# Mutating a minibinder against chemotaxis protein CheW

Target, CheW: MEGEMSELIVFTLKGEKFGIEIEKVREISEMVDVTRVPLAPPYVEGITNLRGEIVPIISLRKRFELGEVEGGEVILIEEKGKPVGFVVDKILGIVKVPKEKIKKVPRMMESVIETKYLKGVAQADKEKYIILDTEKIL

Starting binder: RRRYMTKLERAERMYEFLKNAGAMSPEEIRAFEELMREYREAERRRRSPENRRRRRRILRKMMIMLFLIMRRFKRRDPEAYRRAQQ

Predicted complex (target, then binder):
């Protein structure tokens, strides 16, 4: 029933719509300046100092091999008590989806994005949102 | 207060900026003020992990709403945005 709802912050990567559970999100912002980290994986843009905290900044486009673009917006998540920033193309807002409308990731999705990074797919109001498993991305 | 602002303080400051700049619709002002009212109500209740989680959730919604409104304001009227910063 509608007794269990999931609230997602939704955003785009290369025109596709993704979501992250709002409980994982500490804040959102415009793109930040980063200091490069030598020898870090290519998808790590660098680190930034956010009000005294050192936060790694990760490009989700690079993580998923979706090509590069200039700019973007940042979703700051918390995983295991540690902050991490995800660069996305554009933040769209918050969407509420009943949990029963969240389905398992279809096998076909593997040809586009490795499904180990995904929790499921939410279908709401003719929109599809690919839900990320933030633990697996790191 | 030489330290960093709290998240609530940043939200309140951003709200006042956007409201004073005329960047928020009456509906948006009402929606934000309802979230603030809910936050203050939860703040007055007995301290508990559940209440703390509720306050954090409301604050996240407030910050996301303000971000989207700020982005719209900058895009639609960059001159007004620059004036309001002065």
């Amino acid at each position: 029933m509608e007794g269990e709802m999931s609230e997602l912050i939704v955003f785009t990567l290369k025109g596709e719509k993704f979501g992250i559970e709002i409980e994982k999100v500490r804040e959102i912002s415009e793109m930040v300046d980063v200091t490069r980290v030598p020898l870090a994986p290519p998808y790590v843009e660098g680190i930034t100092n956010l009000r005294g905290e050192i936060v790694p900044i990760i490009s989700l486009r690079k993580r998923f091999e979706l090509g590069e673009v200039e700019g973007g917006e940042v979703i700051l998540i918390e995983e295991k008590g540690k902050p991490v920033g995800f660069v996305v193309d554009k933040i769209l807002g918050i969407v509420k989806v009943p949990k029963e409308k969240i389905k398992k990731v279809p096998r076909m999705m593997e040809s586009v994005i490795e499904t180990k990074y995904l929790k499921g797919v939410a279908q709401a109001d003719k929109e599809k949102y690919i839900i990320l498993d933030t633990e697996k991305i790191l | 207060r030489r330290r960093y602002m709290t998240k609530l303080e940043r939200a309140e400051r951003m709200y006042e900026f956007l409201k004073n700049a005329g960047a928020m619709s009456p509906e948006e002002i009402r929606a934000f003020e309802e979230l603030m009212r809910e936050y203050r109500e939860a703040e007055r209740r007995r301290r508990s992990p559940e209440n703390r989680r509720r306050r954090r959730r409301i604050l996240r919604k407030m910050m996301i709403m303000l971000f989207l409104i700020m982005r719209r304001f900058k895009r639609r009227d960059p001159e007004a945005y620059r004036r309001a910063q002065q």

Every structure and outcome here is a computed prediction, with no lab measurement behind it.

## Variant 1: position 41

Changing the binder's glutamate 41 to alanine was expected to leave the complex about as strong as with the starting design, the first reference. Neither side chain made steady contact with CheW from this spot on helix 2, so the mutation had little to disturb. It was not kept.

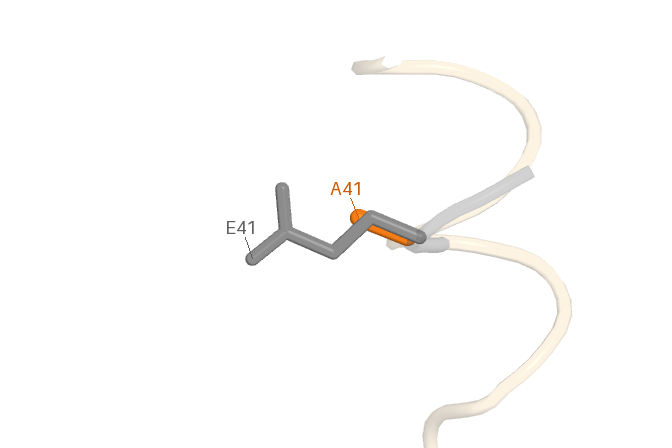
Glutamate 41 to alanine, with no target residue near enough to draw; close-ups show old side chains in gray, new ones in orange and target residues in blue. Here and below, any dashes link polar atoms that lie close in one sampled model; the description keeps to bonds found in a majority of the models.

## Variant 2: position 67

Predicted affinity after mutating phenylalanine 67 to histidine stood below that of the reference. On helix 3, Phe67 lay against CheW's Ile28, Ser29, Glu30 and Glu73, while histidine reached only Ile28 and Ser29. The smaller, more polar ring probably covered this patch less well, and phenylalanine stayed.

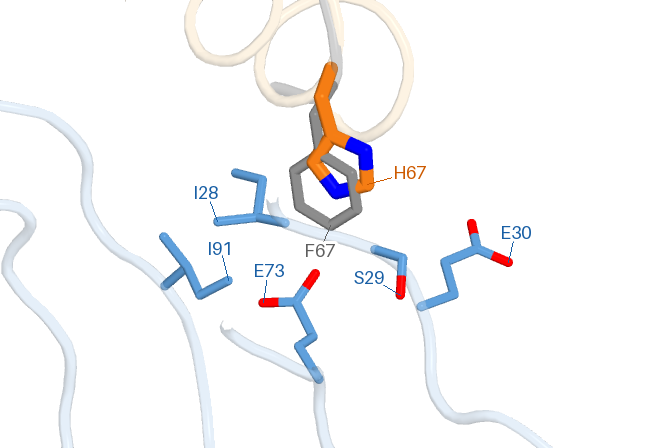
Phenylalanine 67 to histidine, with target Ile28, Ser29, Glu30, Glu73 and Ile91.

## Variant 3: positions 68 and 71

This variant combined leucine 68 to phenylalanine with arginine 71 to lysine, and modelled affinity fell sharply. In the reference, Leu68 grazed target Ile91, Leu92 and Gly93, while Arg71 formed a salt bridge with target Glu73 and a hydrogen bond to the Ile91 backbone. The variant could not be placed on CheW with confidence, leaving no reliable contacts to show which mutation was responsible. Both were dropped.

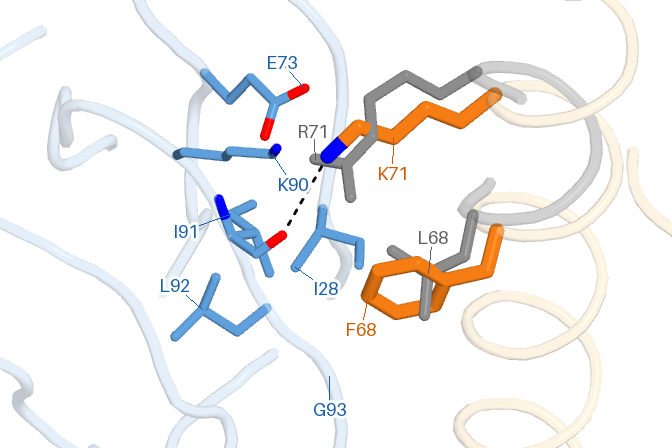
Leucine 68 to phenylalanine and arginine 71 to lysine, with target Ile28, Glu73, Lys90, Ile91, Leu92 and Gly93.

## Variant 4: position 57

For arginine 57 to lysine, the prediction was essentially no change in affinity. Lysine preserved this helix 3 position's salt bridges to target Glu7 and Glu23, and added packing against Glu7 and Ile22. Either positive side chain seemed to serve, and the reference kept arginine.

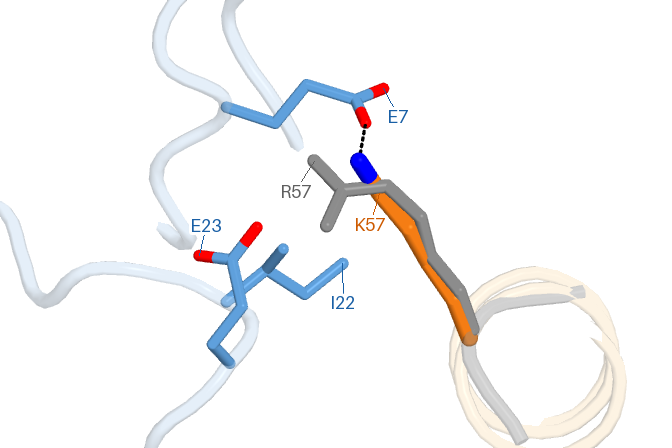
Arginine 57 to lysine, with target Glu7, Ile22 and Glu23.

## Variant 5: position 75

Mutating arginine 75 to tyrosine was expected to make little difference to the complex. Arg75 sat near the like charge of target Lys90, and tyrosine removed that pairing without finding a steady contact of its own. Any repulsion was presumably mild, and the mutation was not adopted.

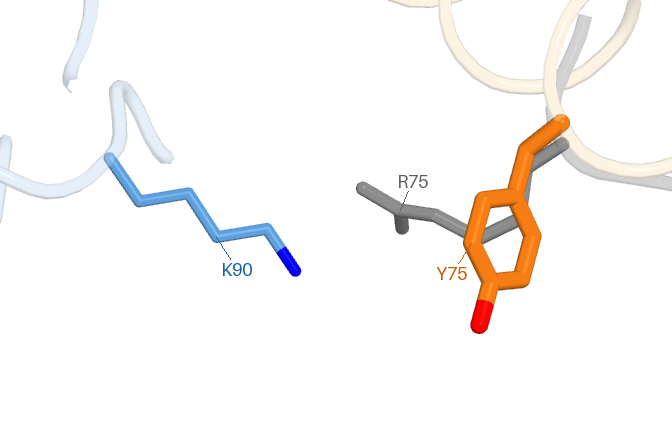
Arginine 75 to tyrosine, with target Lys90.

## Variant 6: position 60

With arginine 60 changed to lysine, computed affinity rose above that of the reference. Arg60, on helix 3, had packed against target Ile22 and Glu23 and hydrogen bonded to the Val25 backbone. Lysine bonded to the backbones of both Ile22 and Val25 and packed against those residues. Its compact charged tip may fit among backbone carbonyls better than arginine's broad, flat one. This became the reference.

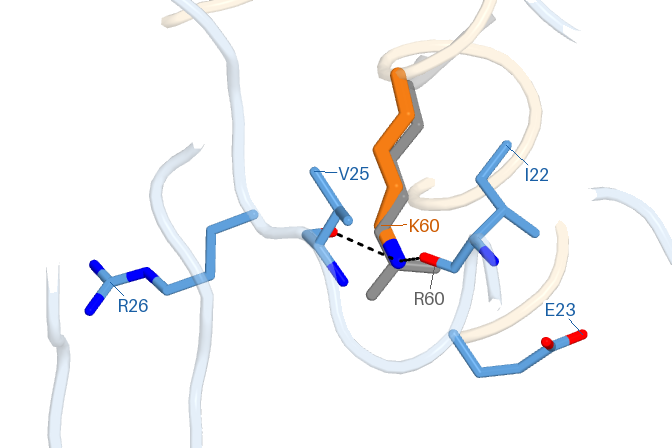
Arginine 60 to lysine, with target Ile22, Glu23, Val25 and Arg26.

## Variant 7: positions 57 and 60

Pairing arginine 57 to lysine with lysine 60 to tyrosine greatly decreased predicted affinity. Lys57 maintained the salt bridges to target Glu7 and Glu23, but Tyr60 rested against target Val25 and Arg26 without the backbone hydrogen bonds. Since Lys57 alone had been neutral in variant 4, tyrosine was the likelier cause. Neither was kept.

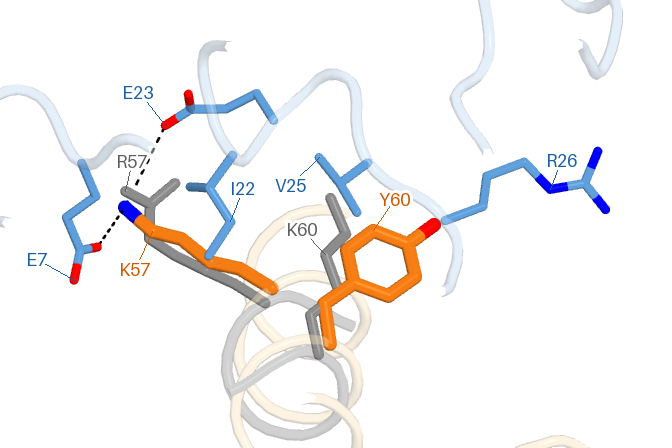
Arginine 57 to lysine and lysine 60 to tyrosine, with target Glu7, Ile22, Glu23, Val25 and Arg26.

## Variant 8: position 64

The prediction for isoleucine 64 to valine was a large gain in affinity. Ile64 had packed against Ile9, Ile28 and Ile94 on CheW's strands. Valine gave up Ile9 and picked up Gly93, while the binder's Phe67 now reached target Ile91. Trimming one carbon may have let helix 3 settle more snugly on this hydrophobic surface. Val64 joined Lys60 in the reference.

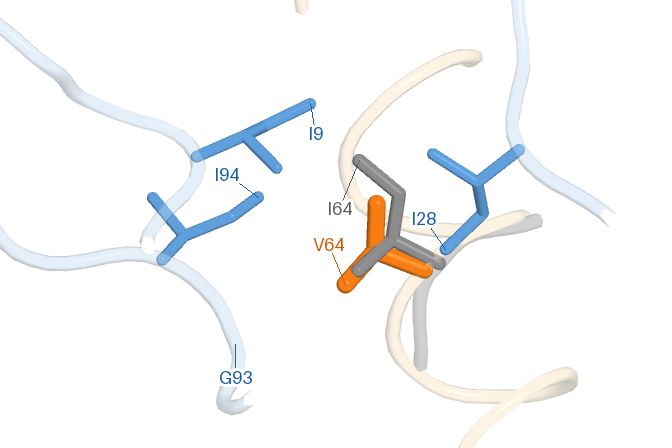
Isoleucine 64 to valine, with target Ile9, Ile28, Gly93 and Ile94.

## Variant 9: position 60

Changing lysine 60 to glutamine was expected to weaken the complex. Glutamine retained the hydrogen bonds to the target's Ile22 and Val25 backbones but stopped packing against Val25, and the binder's Arg56 gained bonds to the target backbone nearby. Hydrogen bonding alone therefore seemed insufficient, and lysine's positive charge may have strengthened its hold on the carbonyls. Lysine stayed.

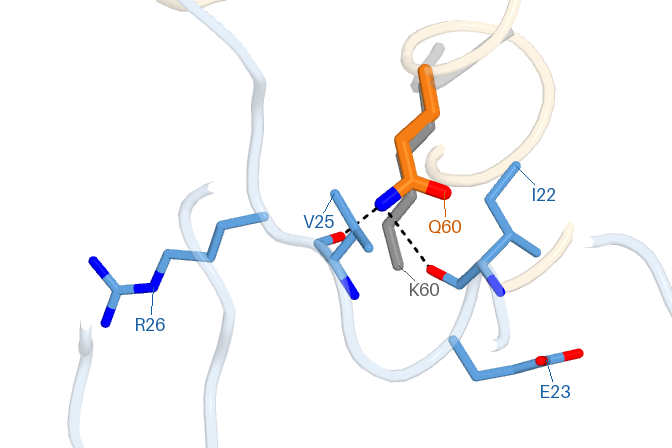
Lysine 60 to glutamine, with target Ile22, Glu23, Val25 and Arg26.

## Variant 10: positions 10 and 71

Modelled affinity after arginine 10 to threonine plus arginine 71 to lysine stood far below that of the reference. On helix 1, Arg10 had formed a salt bridge with target Glu27 and packed against target Arg51. Threonine made no lasting contact, and the binder's Lys7 lost its hydrogen bond to the target's Arg26 backbone.

Lys71 preserved the links to target Glu73 and Ile91 but no longer packed against Lys90. The contact losses were greater on helix 1, though either mutation could have contributed. Both were discarded.

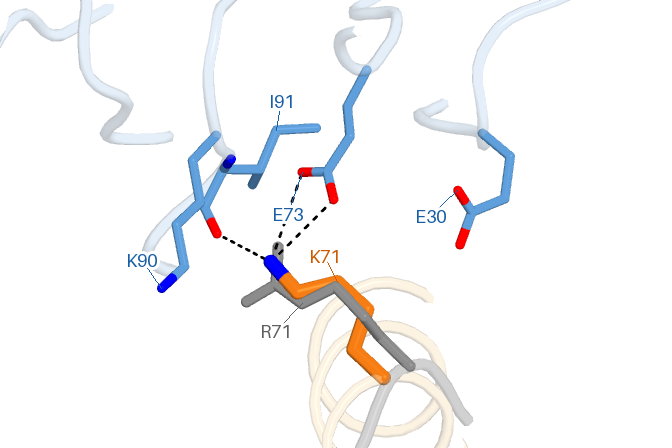
Arginine 71 to lysine, with target Glu30, Glu73, Lys90 and Ile91.

## Variant 11: positions 61 and 71

This variant carried lysine 61 to glutamate and arginine 71 to glutamate, and computed affinity dropped steeply. Lys61 had paired with target Glu7, and Arg71 with target Glu73. Both salt bridges became encounters between negative charges, and position 71 also lost its bond to the target's Ile91 backbone. Repulsion was a plausible cause, although its share at each site was unresolved. The reference was retained.

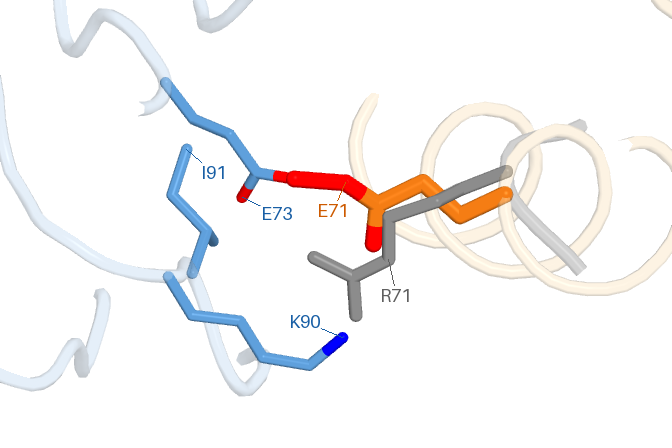
Arginine 71 to glutamate, with target Glu73, Lys90 and Ile91.

## Variant 12: position 10

For arginine 10 to tryptophan, the predicted outcome was a loss of affinity. The large ring found no steady contact to replace the salt bridge with target Glu27. The binder's Tyr4 also lost its packing on target Arg51, and Lys7 its bond to the target's Arg26 backbone. Arg10, which stayed, appeared to steady this whole region despite the like charge of Arg51.

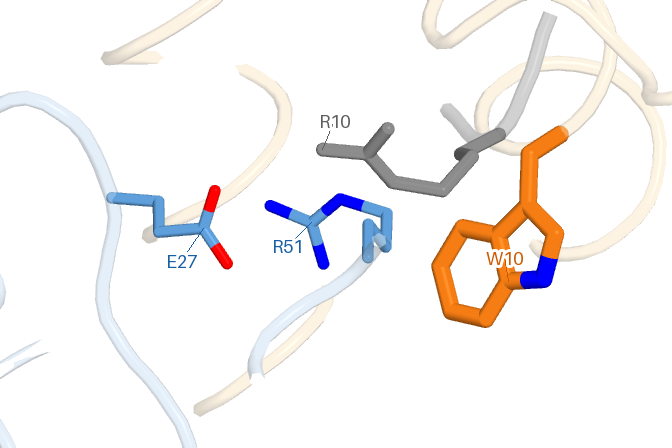
Arginine 10 to tryptophan, with target Glu27 and Arg51.

## Variant 13: positions 60 and 64

Together, lysine 60 to leucine and valine 64 to tryptophan were expected to weaken the complex considerably. Leucine packed against target Ile22 and Val25 but could not hydrogen bond to them. Tryptophan spread onto target Ile91 and Leu92, while the binder's Lys61, Phe67 and Leu68 lost their contacts with Ile94, Ile91 and Leu92, respectively. The ring may have crowded out its neighbours, but its effect could not be separated from leucine's. Neither was carried forward.

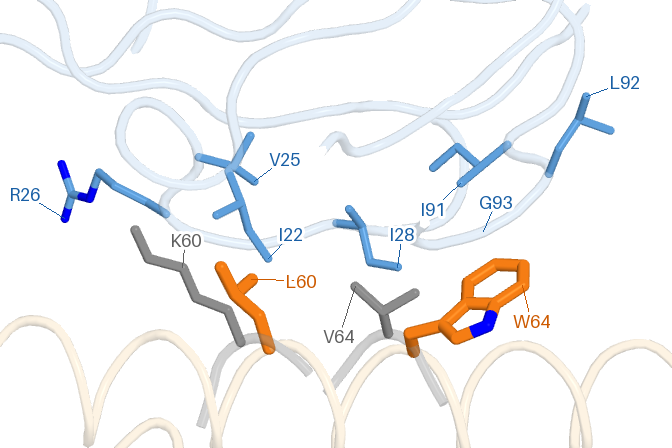
Lysine 60 to leucine and valine 64 to tryptophan, with target Ile22, Val25, Ile28, Ile91, Leu92 and Gly93.

## Variant 14: positions 67 and 74

Predicted affinity with phenylalanine 67 to leucine and lysine 74 to arginine fell well short of the reference. Of the broad target patch under Phe67, leucine touched only Ile28. Arg74 maintained lysine's salt bridge to target Glu30, so the missing ring was the more likely explanation, though the mutations were not tried separately. Both were set aside.

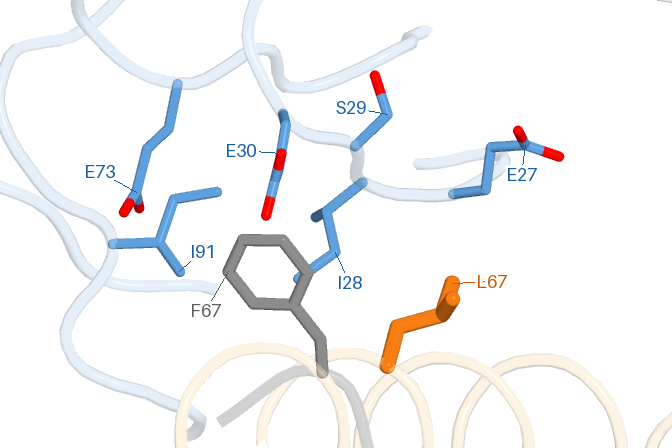
Phenylalanine 67 to leucine, with target Ile28, Ser29, Glu30, Glu73 and Ile91.

## Variant 15: position 71

Mutating arginine 71 to glutamine decreased modelled affinity. The shorter, neutral side chain merely brushed target Glu30 and Glu73, losing the Glu73 salt bridge, the Ile91 backbone bond and the packing on Lys90. Those interactions apparently outweighed any repulsion between Arg71 and target Lys90, and arginine remained.

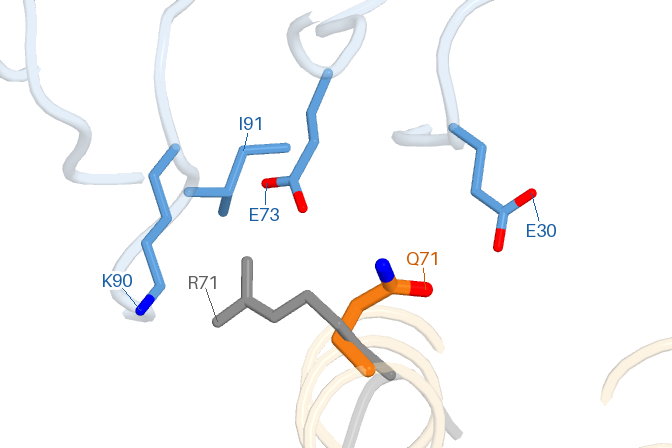
Arginine 71 to glutamine, with target Glu30, Glu73, Lys90 and Ile91.

## Variant 16: position 57

The computed result for arginine 57 to methionine was roughly unchanged affinity. Methionine gave up the salt bridges to target Glu7 and Glu23 and packed against Ile22 and Glu23. Either packing compensated or the bridges were worth little to begin with. The reference was left as it was.

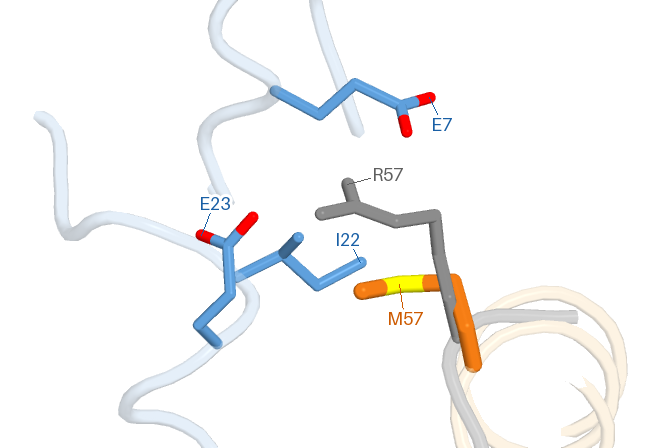
Arginine 57 to methionine, with target Glu7, Ile22 and Glu23.

## Variant 17: position 67

Changing phenylalanine 67 to arginine was expected to weaken the complex greatly. Arginine packed against target Ile28 and bonded to its backbone, but left the rest of the patch and paired with neither Glu30 nor Glu73. Farther away, the binder's Tyr4, Lys7 and Arg10 all lost contacts, suggesting that the phenyl ring helped position the whole binder. Phe67 was retained.

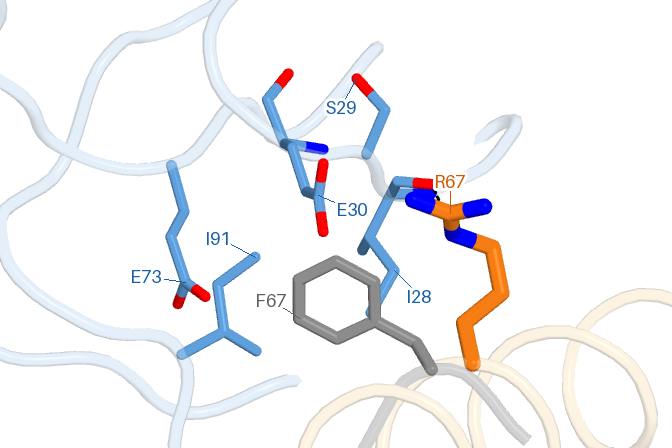
Phenylalanine 67 to arginine, with target Ile28, Ser29, Glu30, Glu73 and Ile91.

## Variant 18: positions 61 and 70

Predicted affinity after lysine 61 to histidine and methionine 70 to lysine stood above that of the reference. His61 traded the salt bridge with target Glu7 for a hydrogen bond, still packed against Ile94, and no longer put a positive charge near target Lys96. Met70 had made no steady contact, whereas Lys70 formed a salt bridge with target Glu30. Either change could explain the gain, which came even though the binder's Lys60 stopped packing against target Val25. Both were kept.

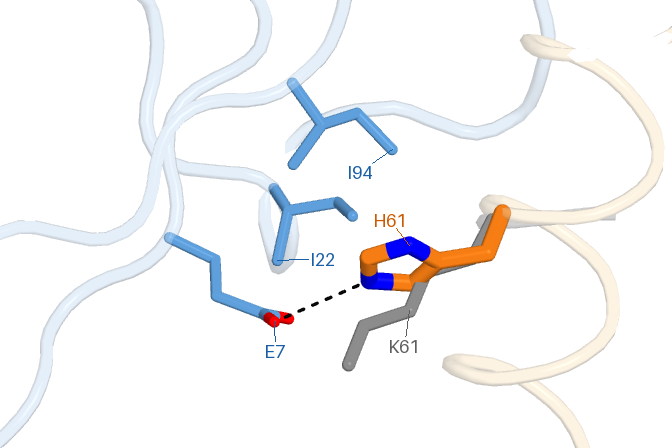
Lysine 61 to histidine, with target Glu7, Ile22 and Ile94.

## The final design and what CheW favors

Variant 18 was the best design overall, carrying Lys60, His61, Val64 and Lys70. It had a confidently modelled interface and was predicted to bind far better than the starting design.

Final binder: RRRYMTKLERAERMYEFLKNAGAMSPEEIRAFEELMREYREAERRRRSPENRRRRRRILKHMMVMLFLIKRRFKRRDPEAYRRAQQ

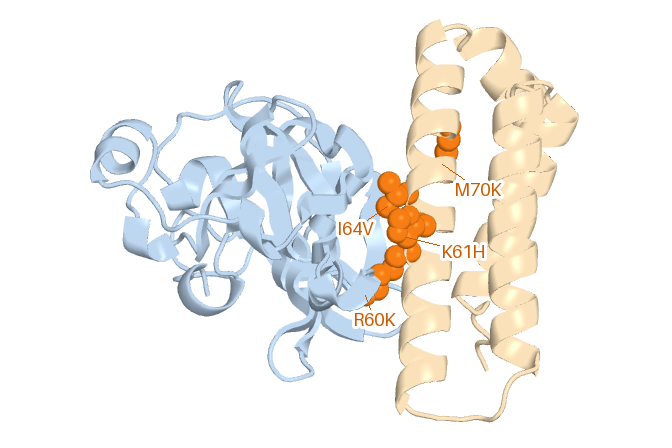
The final complex, with CheW in pale blue, the binder in pale orange and side chains that differ from the start as orange spheres.

The predictions favored an interface carried mainly by binder helix 3, with a small hydrophobic valine at 64 against target Ile28, Gly93 and Ile94, and phenylalanine at 67 covering the adjacent patch. Around that core they favored lysine at 60 for the target's Ile22 and Val25 backbones, arginine at 71 for target Glu73 and Ile91, and, on helix 1, arginine at 10 for target Glu27. His61 and Lys70, facing target Glu7 and Glu30, were supported only as a pair. Binder positions 41, 57 and 75 tolerated the substitutions tried.

The predictions argued against replacing Phe67 or removing the positive charge at binder positions 10, 60 or 71. On the less certain evidence of double mutations, they also disfavored bulky rings at 64 or 68 and acidic side chains facing CheW's glutamates.